# Designing a minibinder against NrdR

The target was the transcriptional repressor NrdR from Actinomycetes.

Target sequence: MRCLFCRSDDTKVIDSRTSEDGISIRRRRECQLCKRRFSTLETASLTVIKRNGTSEPFRREKVVTGVHKACQGRPVTKADLAVLAQRVEESLRASGNSQVDSNDIGLAILPELLRLDQVAYIRFASVYQDFDSLEDFSRAVERLKNQ

Starting minibinder, 68 residues: NIFEELERRLEGKDSKKFRVLKKLLKFIKKLDKKAKENPEDAEETEFEVSILLSVLQFMIDMYEEEDQ

This is the structural model for those sequences.
Amino acid sequence: MRCLFCRSDDTKVIDSRTSEDGISIRRRRECQLCKRRFSTLETASLTVIKRNGTSEPFRREKVVTGVHKACQGRPVTKADLAVLAQRVEESLRASGNSQVDSNDIGLAILPELLRLDQVAYIRFASVYQDFDSLEDFSRAVERLKNQ
Amino acid sequence: NIFEELERRLEGKDSKKFRVLKKLLKFIKKLDKKAKENPEDAEETEFEVSILLSVLQFMIDMYEEEDQ
């Protein structure tokens, strides 16, 4: 891997660690020419295809932001949302696809919200799935009763 | 009272999305009345009313932000 500082290709790994979630590898590298050190993170590719056709890397922070309003006034902590975002990422990566869209992300969020807070779940589902009839609301409430 | 407040927030809003919310509010009022008239069977109905009110308030908030 090329040095960030002098662009020499002569860098070597001096330490490697698997991340806590087991899906990435943190490496410490040293340039053999300039002796400066830097860290890299290796992970499987996961990109989000936006509705306008552009792409961006998957980010857990966007999942947290996306569900935050549905959780307003609910007994849901920042730690709860961090765990939810991690499980959403794991679910998306388990499909084996390197590309997902907003629909795939929304579908991955729903079961995690349901485990976390029933009100937040229905709030998110009502907007995300565009509830447009009384039947949509009735089905969602029935799902909660069967949990 | 919460029903009068929500009726006021929906007053004059006639788009398709708000018409669904007006129907939902009428349905919730009917459930609430039913629960008060039949207290022996009220617990499940009161749970439904509380959930649907929370969702209705949330959707009104979301749609009002979208229209700004």

All structures and binding outcomes here were predicted by computation, and none was measured.

## 1. E44→Q + F58→I

With E44→Q + F58→I, predicted binding was far weaker than for the starting design, which remained the baseline. Both positions lay on the binder's third helix. E44 had formed a salt bridge with the target's K145, while F58 had rested against target residues K69, A70, R123 and V127.

The mutant could not be placed reliably on the target, leaving no new contacts to inspect. Glutamine removed a charge and isoleucine replaced a broad ring with a shorter, branched side chain, but this pair alone could not show which mattered.

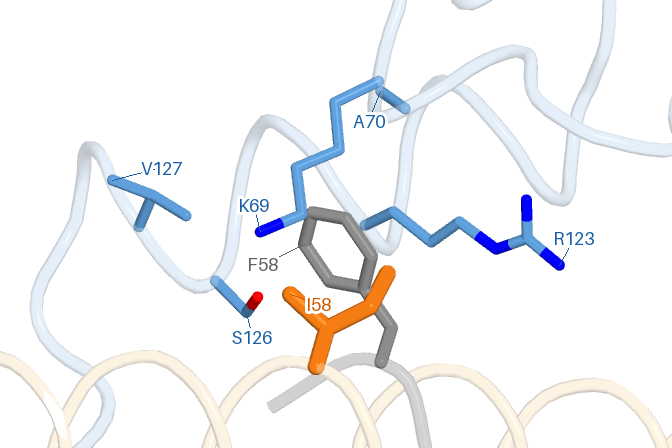
F58→I near target residues K69, A70, R123, S126 and V127, with the old side chain in gray, the new one in orange and the target's residues in blue. The close-ups each come from a single predicted structure, whose polar contacts are dashed; the description keeps to bonds found in a majority of the models.

## 2. F58→M

F58→M on its own gave a large predicted loss and was discarded. Again, no trustworthy model of the complex emerged. Methionine is hydrophobic and fairly large, so greasiness alone seemed insufficient here. The flat, rigid ring probably suited a surface made of the target's A70 and V127 and the long stems of K69 and R123.

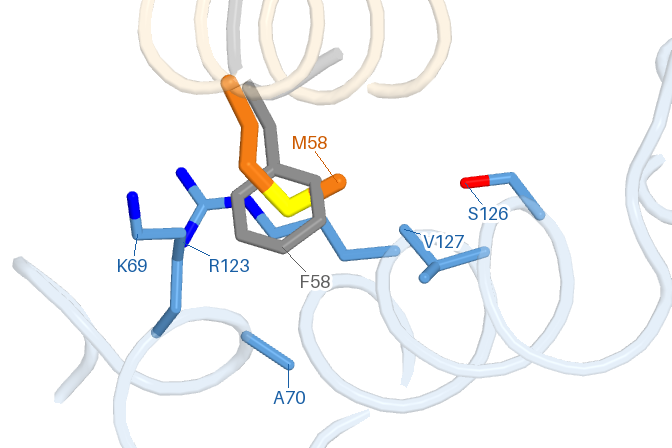
F58→M beside the target's K69, A70, R123, S126 and V127.

## 3. Q57→D + M62→H

The calculation favored Q57→D + M62→H, and this mutant became the baseline. On the binder's third helix, M62 had leaned on the target's K69, whereas H62 lay against its V127. Position 57 made no lasting contact as either glutamine or aspartate. On the second helix, the binder's V20 also picked up the target's S133.

The histidine ring may have fitted this edge of the site better, though the aspartate could have contributed indirectly. Neither mutation was tested alone, so the credit belonged to the pair.

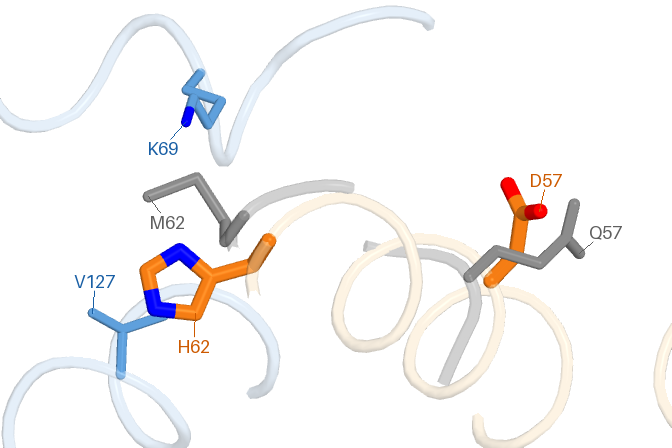
M62→H and Q57→D, with the target's K69 and V127.

## 4. I51→L

I51→L left predicted binding about the same and was not kept. I51, on the binder's third helix, had only grazed the target's V119, I122 and L144. Leucine settled more firmly against V119 and I122, but the closer contact brought no clear benefit. This hydrophobic patch appeared to accept either isomer.

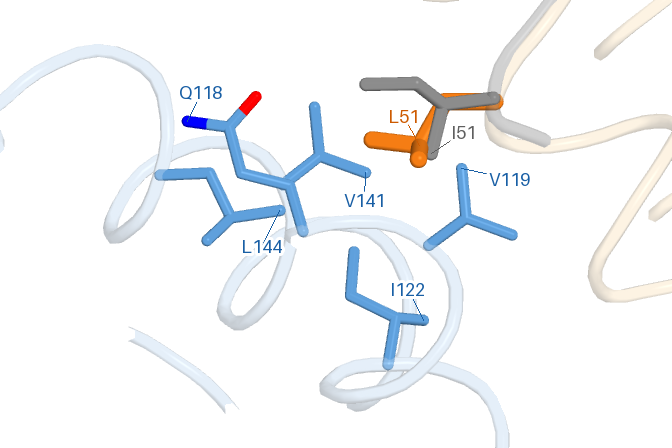
I51→L among target residues Q118, V119, I122, V141 and L144.

## 5. F27→H

Predicted binding was stronger with F27→H, which joined the baseline. Both rings, projecting from the binder's second helix, rested on the target's L134. Elsewhere, the binder's E48 stopped packing against the target's K145, although their salt bridge remained.

These contacts did not explain the gain. One possibility was that a smaller, more polar ring suited a partly exposed position while still covering the leucine.

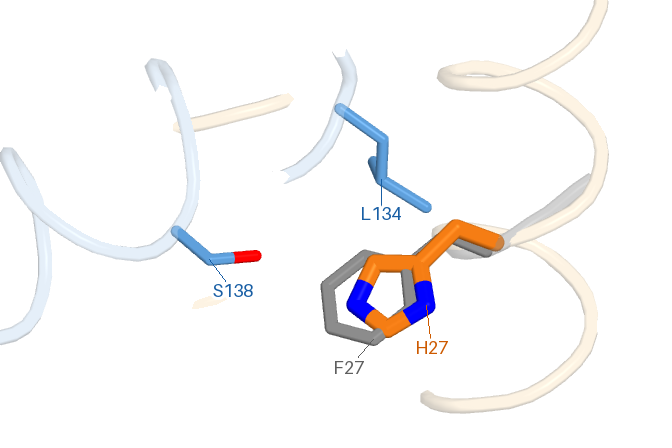
F27→H next to the target's L134 and S138.

## 6. V20→F

V20→F was strongly disfavored by the calculation and was dropped. V20, on the binder's second helix, had sat against the target's loop residues D132 and S133. Phenylalanine kept those contacts and reached on to the target's F137.

The binder's third helix changed its contacts too. L52 traded the target's V141 for F137, E48 lost its salt bridge to K145, and M59 left V127. New contacts from V55 to the target's R123 and from Y63 to its D130, the latter a hydrogen bond, evidently did not compensate. The bulky ring may have nudged the binder out of its better fit.

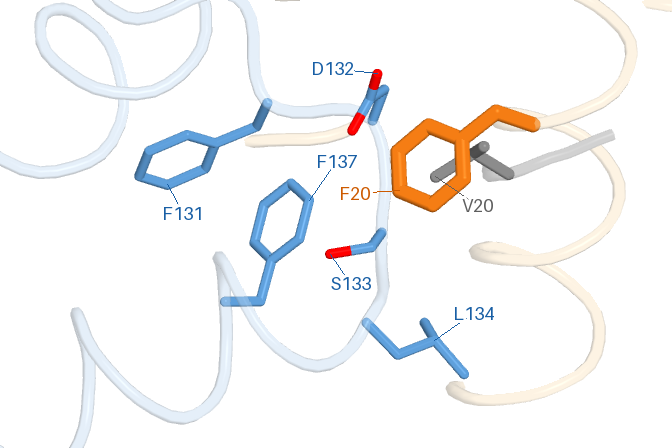
V20→F with target residues F131, D132, S133, L134 and F137.

## 7. F47→W

F47→W produced a predicted gain and was carried forward. From the binder's third helix, F47 had just brushed the target's Q118. Tryptophan packed against Q118, V141, L144 and K145 on the target, and also formed a hydrogen bond with Q118.

The indole ring seemed well matched to this mixed surface, with a wide face to cover the hydrophobic side chains and an NH group available for a polar partner. Here, extra bulk apparently filled space that had gone unused.

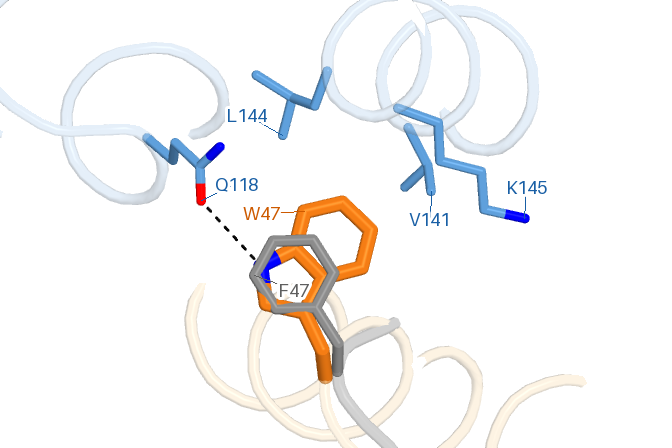
F47→W alongside the target's Q118, V141, L144 and K145.

## 8. V20→F + I51→L

The predicted effect of V20→F + I51→L was negative against the baseline that now carried W47, so neither mutation was kept. The binder's F20 again added the target's F137, and L51 extended from the target's I122 to V119 and L144. The binder's K17 gained a salt bridge to the target's D130 and a hydrogen bond to the backbone of F131.

In exchange, the binder's L24 lost the target's L134, W47 lost its hydrogen bond to Q118, and L52 moved from V141 to F137. The earlier single mutants made F20 the likelier cause.

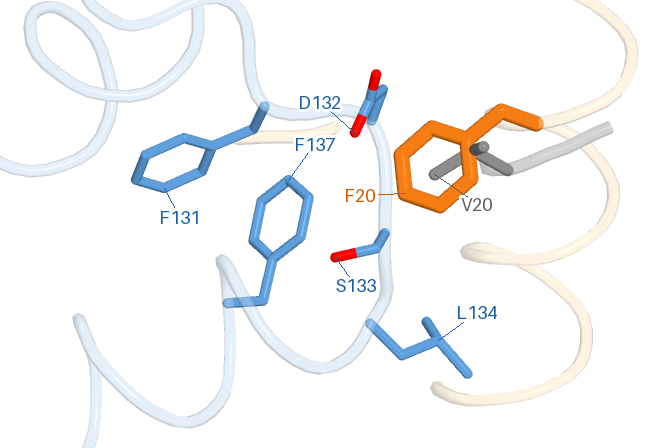
The V20→F mutation of this pair, near the target's F131, D132, S133, L134 and F137.

## 9. V20→F

Tried alone on the W47 baseline, V20→F made predicted binding weaker and was set aside. The ring reached the target's F137 as before, and the binder's K17 paired with the target's D130. Once more, the binder's L52 gave up the target's V141 for F137.

The loss therefore did not require L51. It was milder than in mutant 6, perhaps because W47 helped to steady the interface.

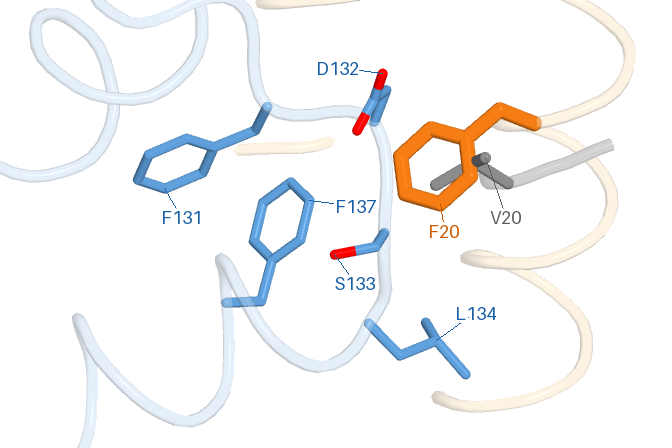
V20→F by the target's F131, D132, S133, L134 and F137.

## 10. K26→A

K26→A made no appreciable difference to predicted binding, and the baseline kept its lysine. Neither side chain at this position on the binder's second helix stayed in touch with the target. Alanine is comfortable in helices, so the swap probably cost little in either fold or interface.

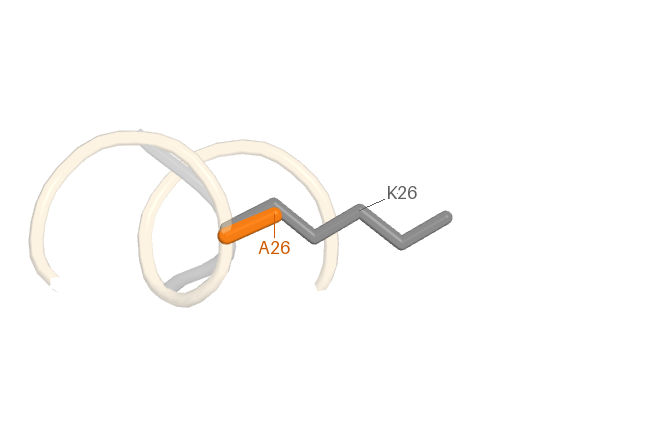
K26→A, with no target residue close enough to be drawn.

## 11. V55→A

The calculation was essentially indifferent to V55→A, which was not adopted. V55, on the binder's third helix, had touched the target's I122, R123 and F137, and alanine retained I122 and F137. Meanwhile the binder's K23, I51 and L52 gained contacts with the target's L134, Q118 and F137, respectively.

Small adjustments around the interface may have made up for the trimmed side chain. Despite its central location, this position did not seem to need valine's full volume.

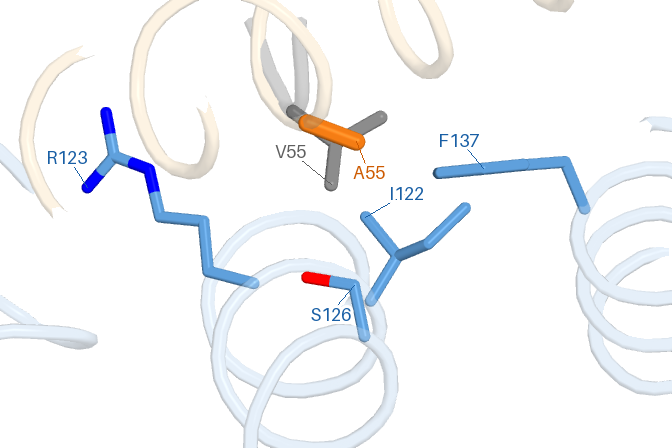
V55→A facing the target's I122, R123, S126 and F137.

## 12. E48→D

A predicted loss followed E48→D, so glutamate stayed. On the binder's third helix, E48 had both packed against the target's V141 and formed a salt bridge with K145. Aspartate preserved the salt bridge but no longer reached V141. The neighboring W47 also lost V141 and its hydrogen bond to the target's Q118, and the binder's L24 lost the target's L134.

Since the charge was unchanged, length was the likely issue. Glutamate's extra methylene seemed to let it cover the valine while reaching the lysine.

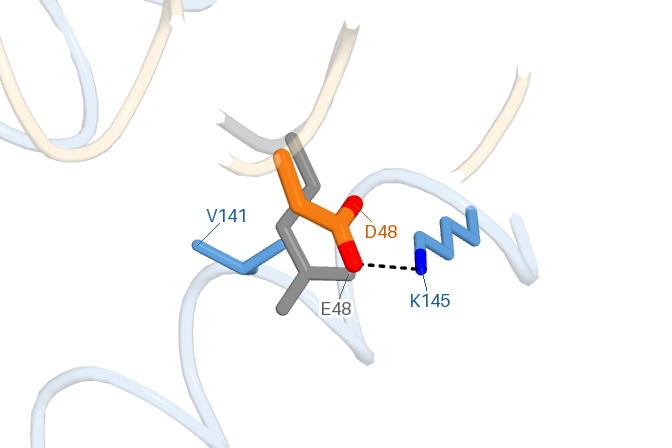
E48→D with the target's V141 and K145.

## 13. V20→F + S54→A

V20→F + S54→A was disfavored by the calculation, and the baseline stood. S54, on the binder's third helix, had made a hydrogen bond to the target's R123. Alanine has no hydroxyl, but still bonded to R123 through its backbone. The binder's F20 reached the target's F137, L52 shifted from V141 to F137, and E48 lost its salt bridge to K145.

V20→F alone had already produced a predicted loss on this baseline, so the result said little about the value of the serine.

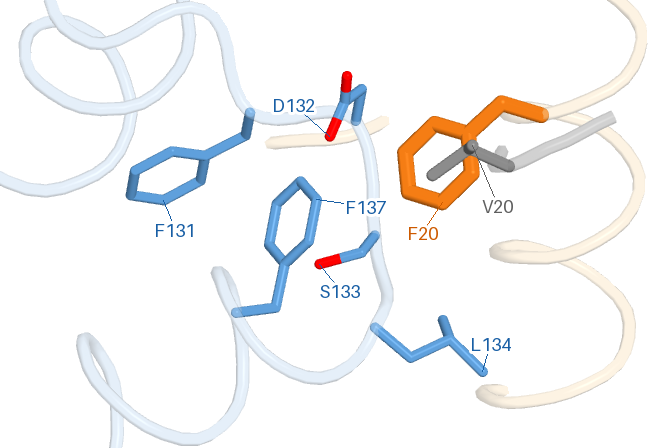
The V20→F half of the mutant, with target residues F131, D132, S133, L134 and F137.

## 14. L21→D

For L21→D, predicted binding was weaker, and the mutation was rejected. L21, on the binder's second helix, had made only glancing contact with the target's F137, and aspartate held no lasting contact at all. The binder's L52 gained F137, while W47 lost its hydrogen bond to the target's Q118.

So faint an original contact hardly explained the loss. A charge beside a hydrophobic patch may have been costly, or leucine may have been supporting the binder's own helices.

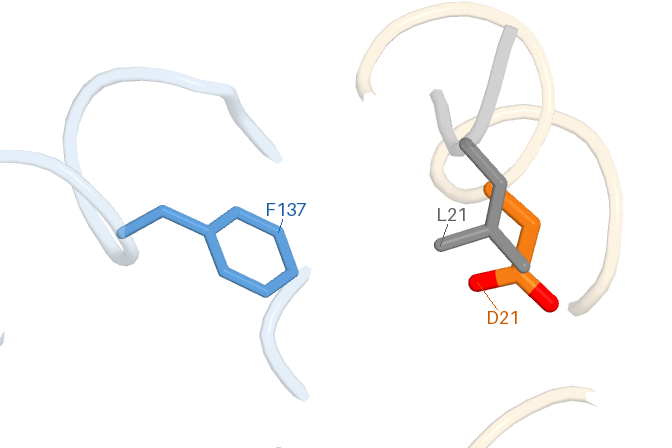
L21→D near the target's F137.

## 15. L24→Y + F58→S

L24→Y + F58→S had a strongly negative predicted effect and went no further. L24, on the binder's second helix, had covered the target's L134 and F137, while F58 had spanned its K69, A70, R123 and V127. The calculation found no dependable binding arrangement for the mutant.

Replacing the ring at 58 with a small polar side chain could plausibly account for this, given what methionine had done there. Tyrosine at 24 might have added crowding, but its effect was not isolated.

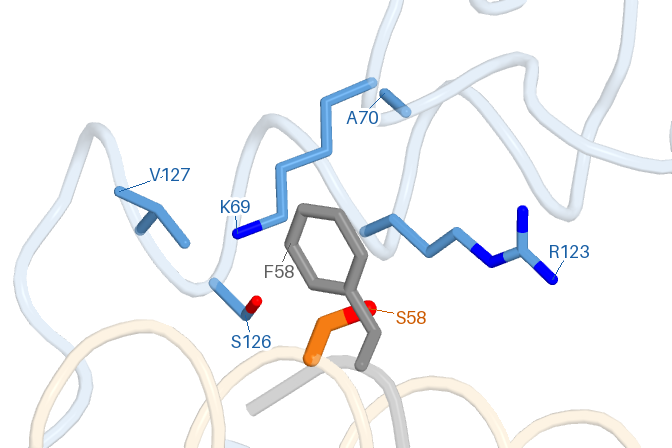
The F58→S mutation, with the target's K69, A70, R123, S126 and V127.

## 16. E46→Y

Predicted binding held roughly level with E46→Y, and the baseline was unchanged. Although it sat next to W47 on the binder's third helix, position 46 made no persistent target contact with either side chain. Consecutive helical residues point in different directions, so this aromatic ring probably had no target surface to cover.

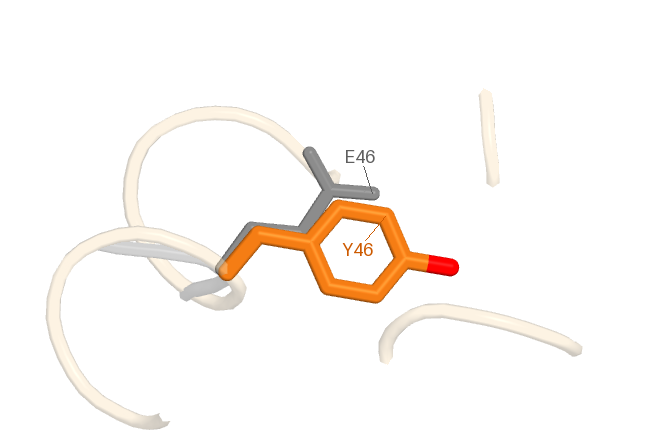
E46→Y, with no target residue near enough to show.

## 17. K30→E

K30→E was about neutral in the calculation and was left out. Neither lysine nor glutamate engaged the target from this spot on the binder's second helix. With no partner across the interface, even a charge reversal appeared to matter little.

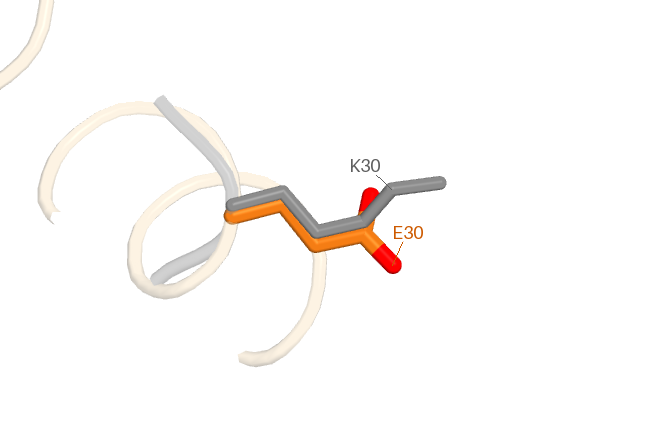
K30→E, without any target residue in drawing range.

## 18. E44→L

E44→L brought neither a clear predicted gain nor a loss, so the baseline retained glutamate. The binder's E44 had both packed against the target's K145 and formed a salt bridge with it. Leucine kept only the packing, presumably along the lysine's hydrocarbon stem.

This salt bridge thus looked dispensable, perhaps because the binder's E48 could pair with the same lysine. That also pointed to F58→I as the likelier source of the large predicted loss in mutant 1.

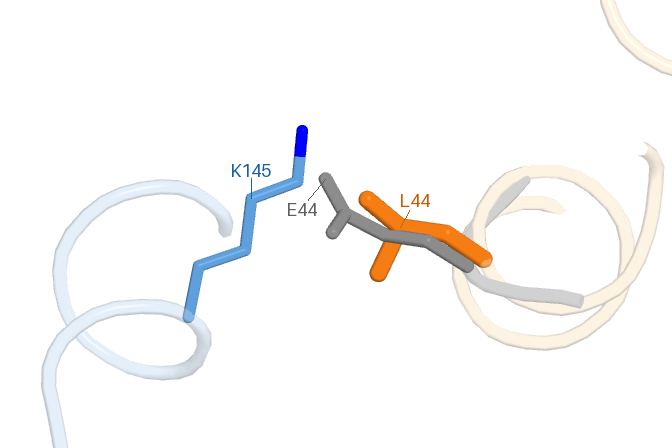
E44→L beside the target's K145.

## The final design

The best design was mutant 7, which carried F27→H + F47→W + Q57→D + M62→H. Its predicted binding was far stronger than that of the starting design, and its interface was modelled with confidence.

Final sequence: NIFEELERRLEGKDSKKFRVLKKLLKHIKKLDKKAKENPEDAEETEWEVSILLSVLDFMIDHYEEEDQ

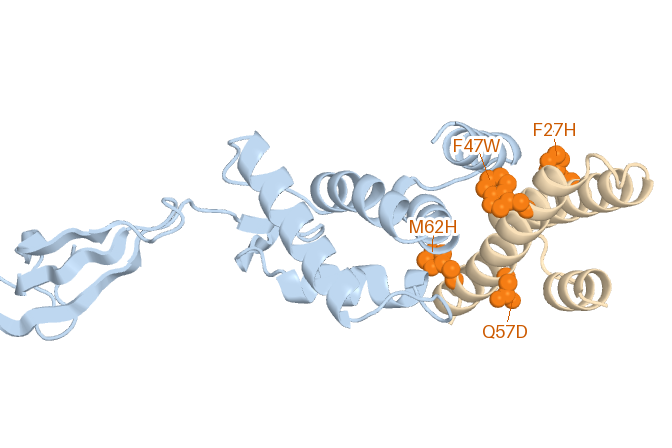
The whole final complex, with the target in pale blue, the binder in pale orange and the side chains that differ from the start as orange spheres.

## What NrdR wants from a binder

The predictions favored an interface carried by the binder's third helix, with a large ring toward each end. Phenylalanine at 58 covered the target's K69, A70, R123 and V127, and every mutant lacking it suffered a large predicted loss. Tryptophan at 47 covered the target's V141, L144 and K145 and hydrogen-bonded to Q118. Beside it, binder position 48 did better with glutamate than aspartate, apparently needing the length to reach both V141 and K145.

Between the rings, the binder's I51, L52, V55 and M59 met the hydrophobic surface around the target's I122, V127, F137 and V141, with leucine tolerated at 51 and alanine at 55. The binder's S54 and E65 supplied polar contacts to the target's R123 and K69, though their value was not isolated. Histidine at 62 was favored together with aspartate at 57.

On the binder's second helix, the predictions favored compact valine at 20 against the target's D132–S133 loop, leucine at 21, and histidine at 27 against the target's L134, with the binder's L24 covering L134 and F137. The changes tried at binder positions 26, 30, 44 and 46 made little difference on their own. What the predictions advised against was removing the ring at 58, shortening the acid at 48, putting aspartate at 21, or placing phenylalanine at 20, where added contacts repeatedly came with weaker predicted binding.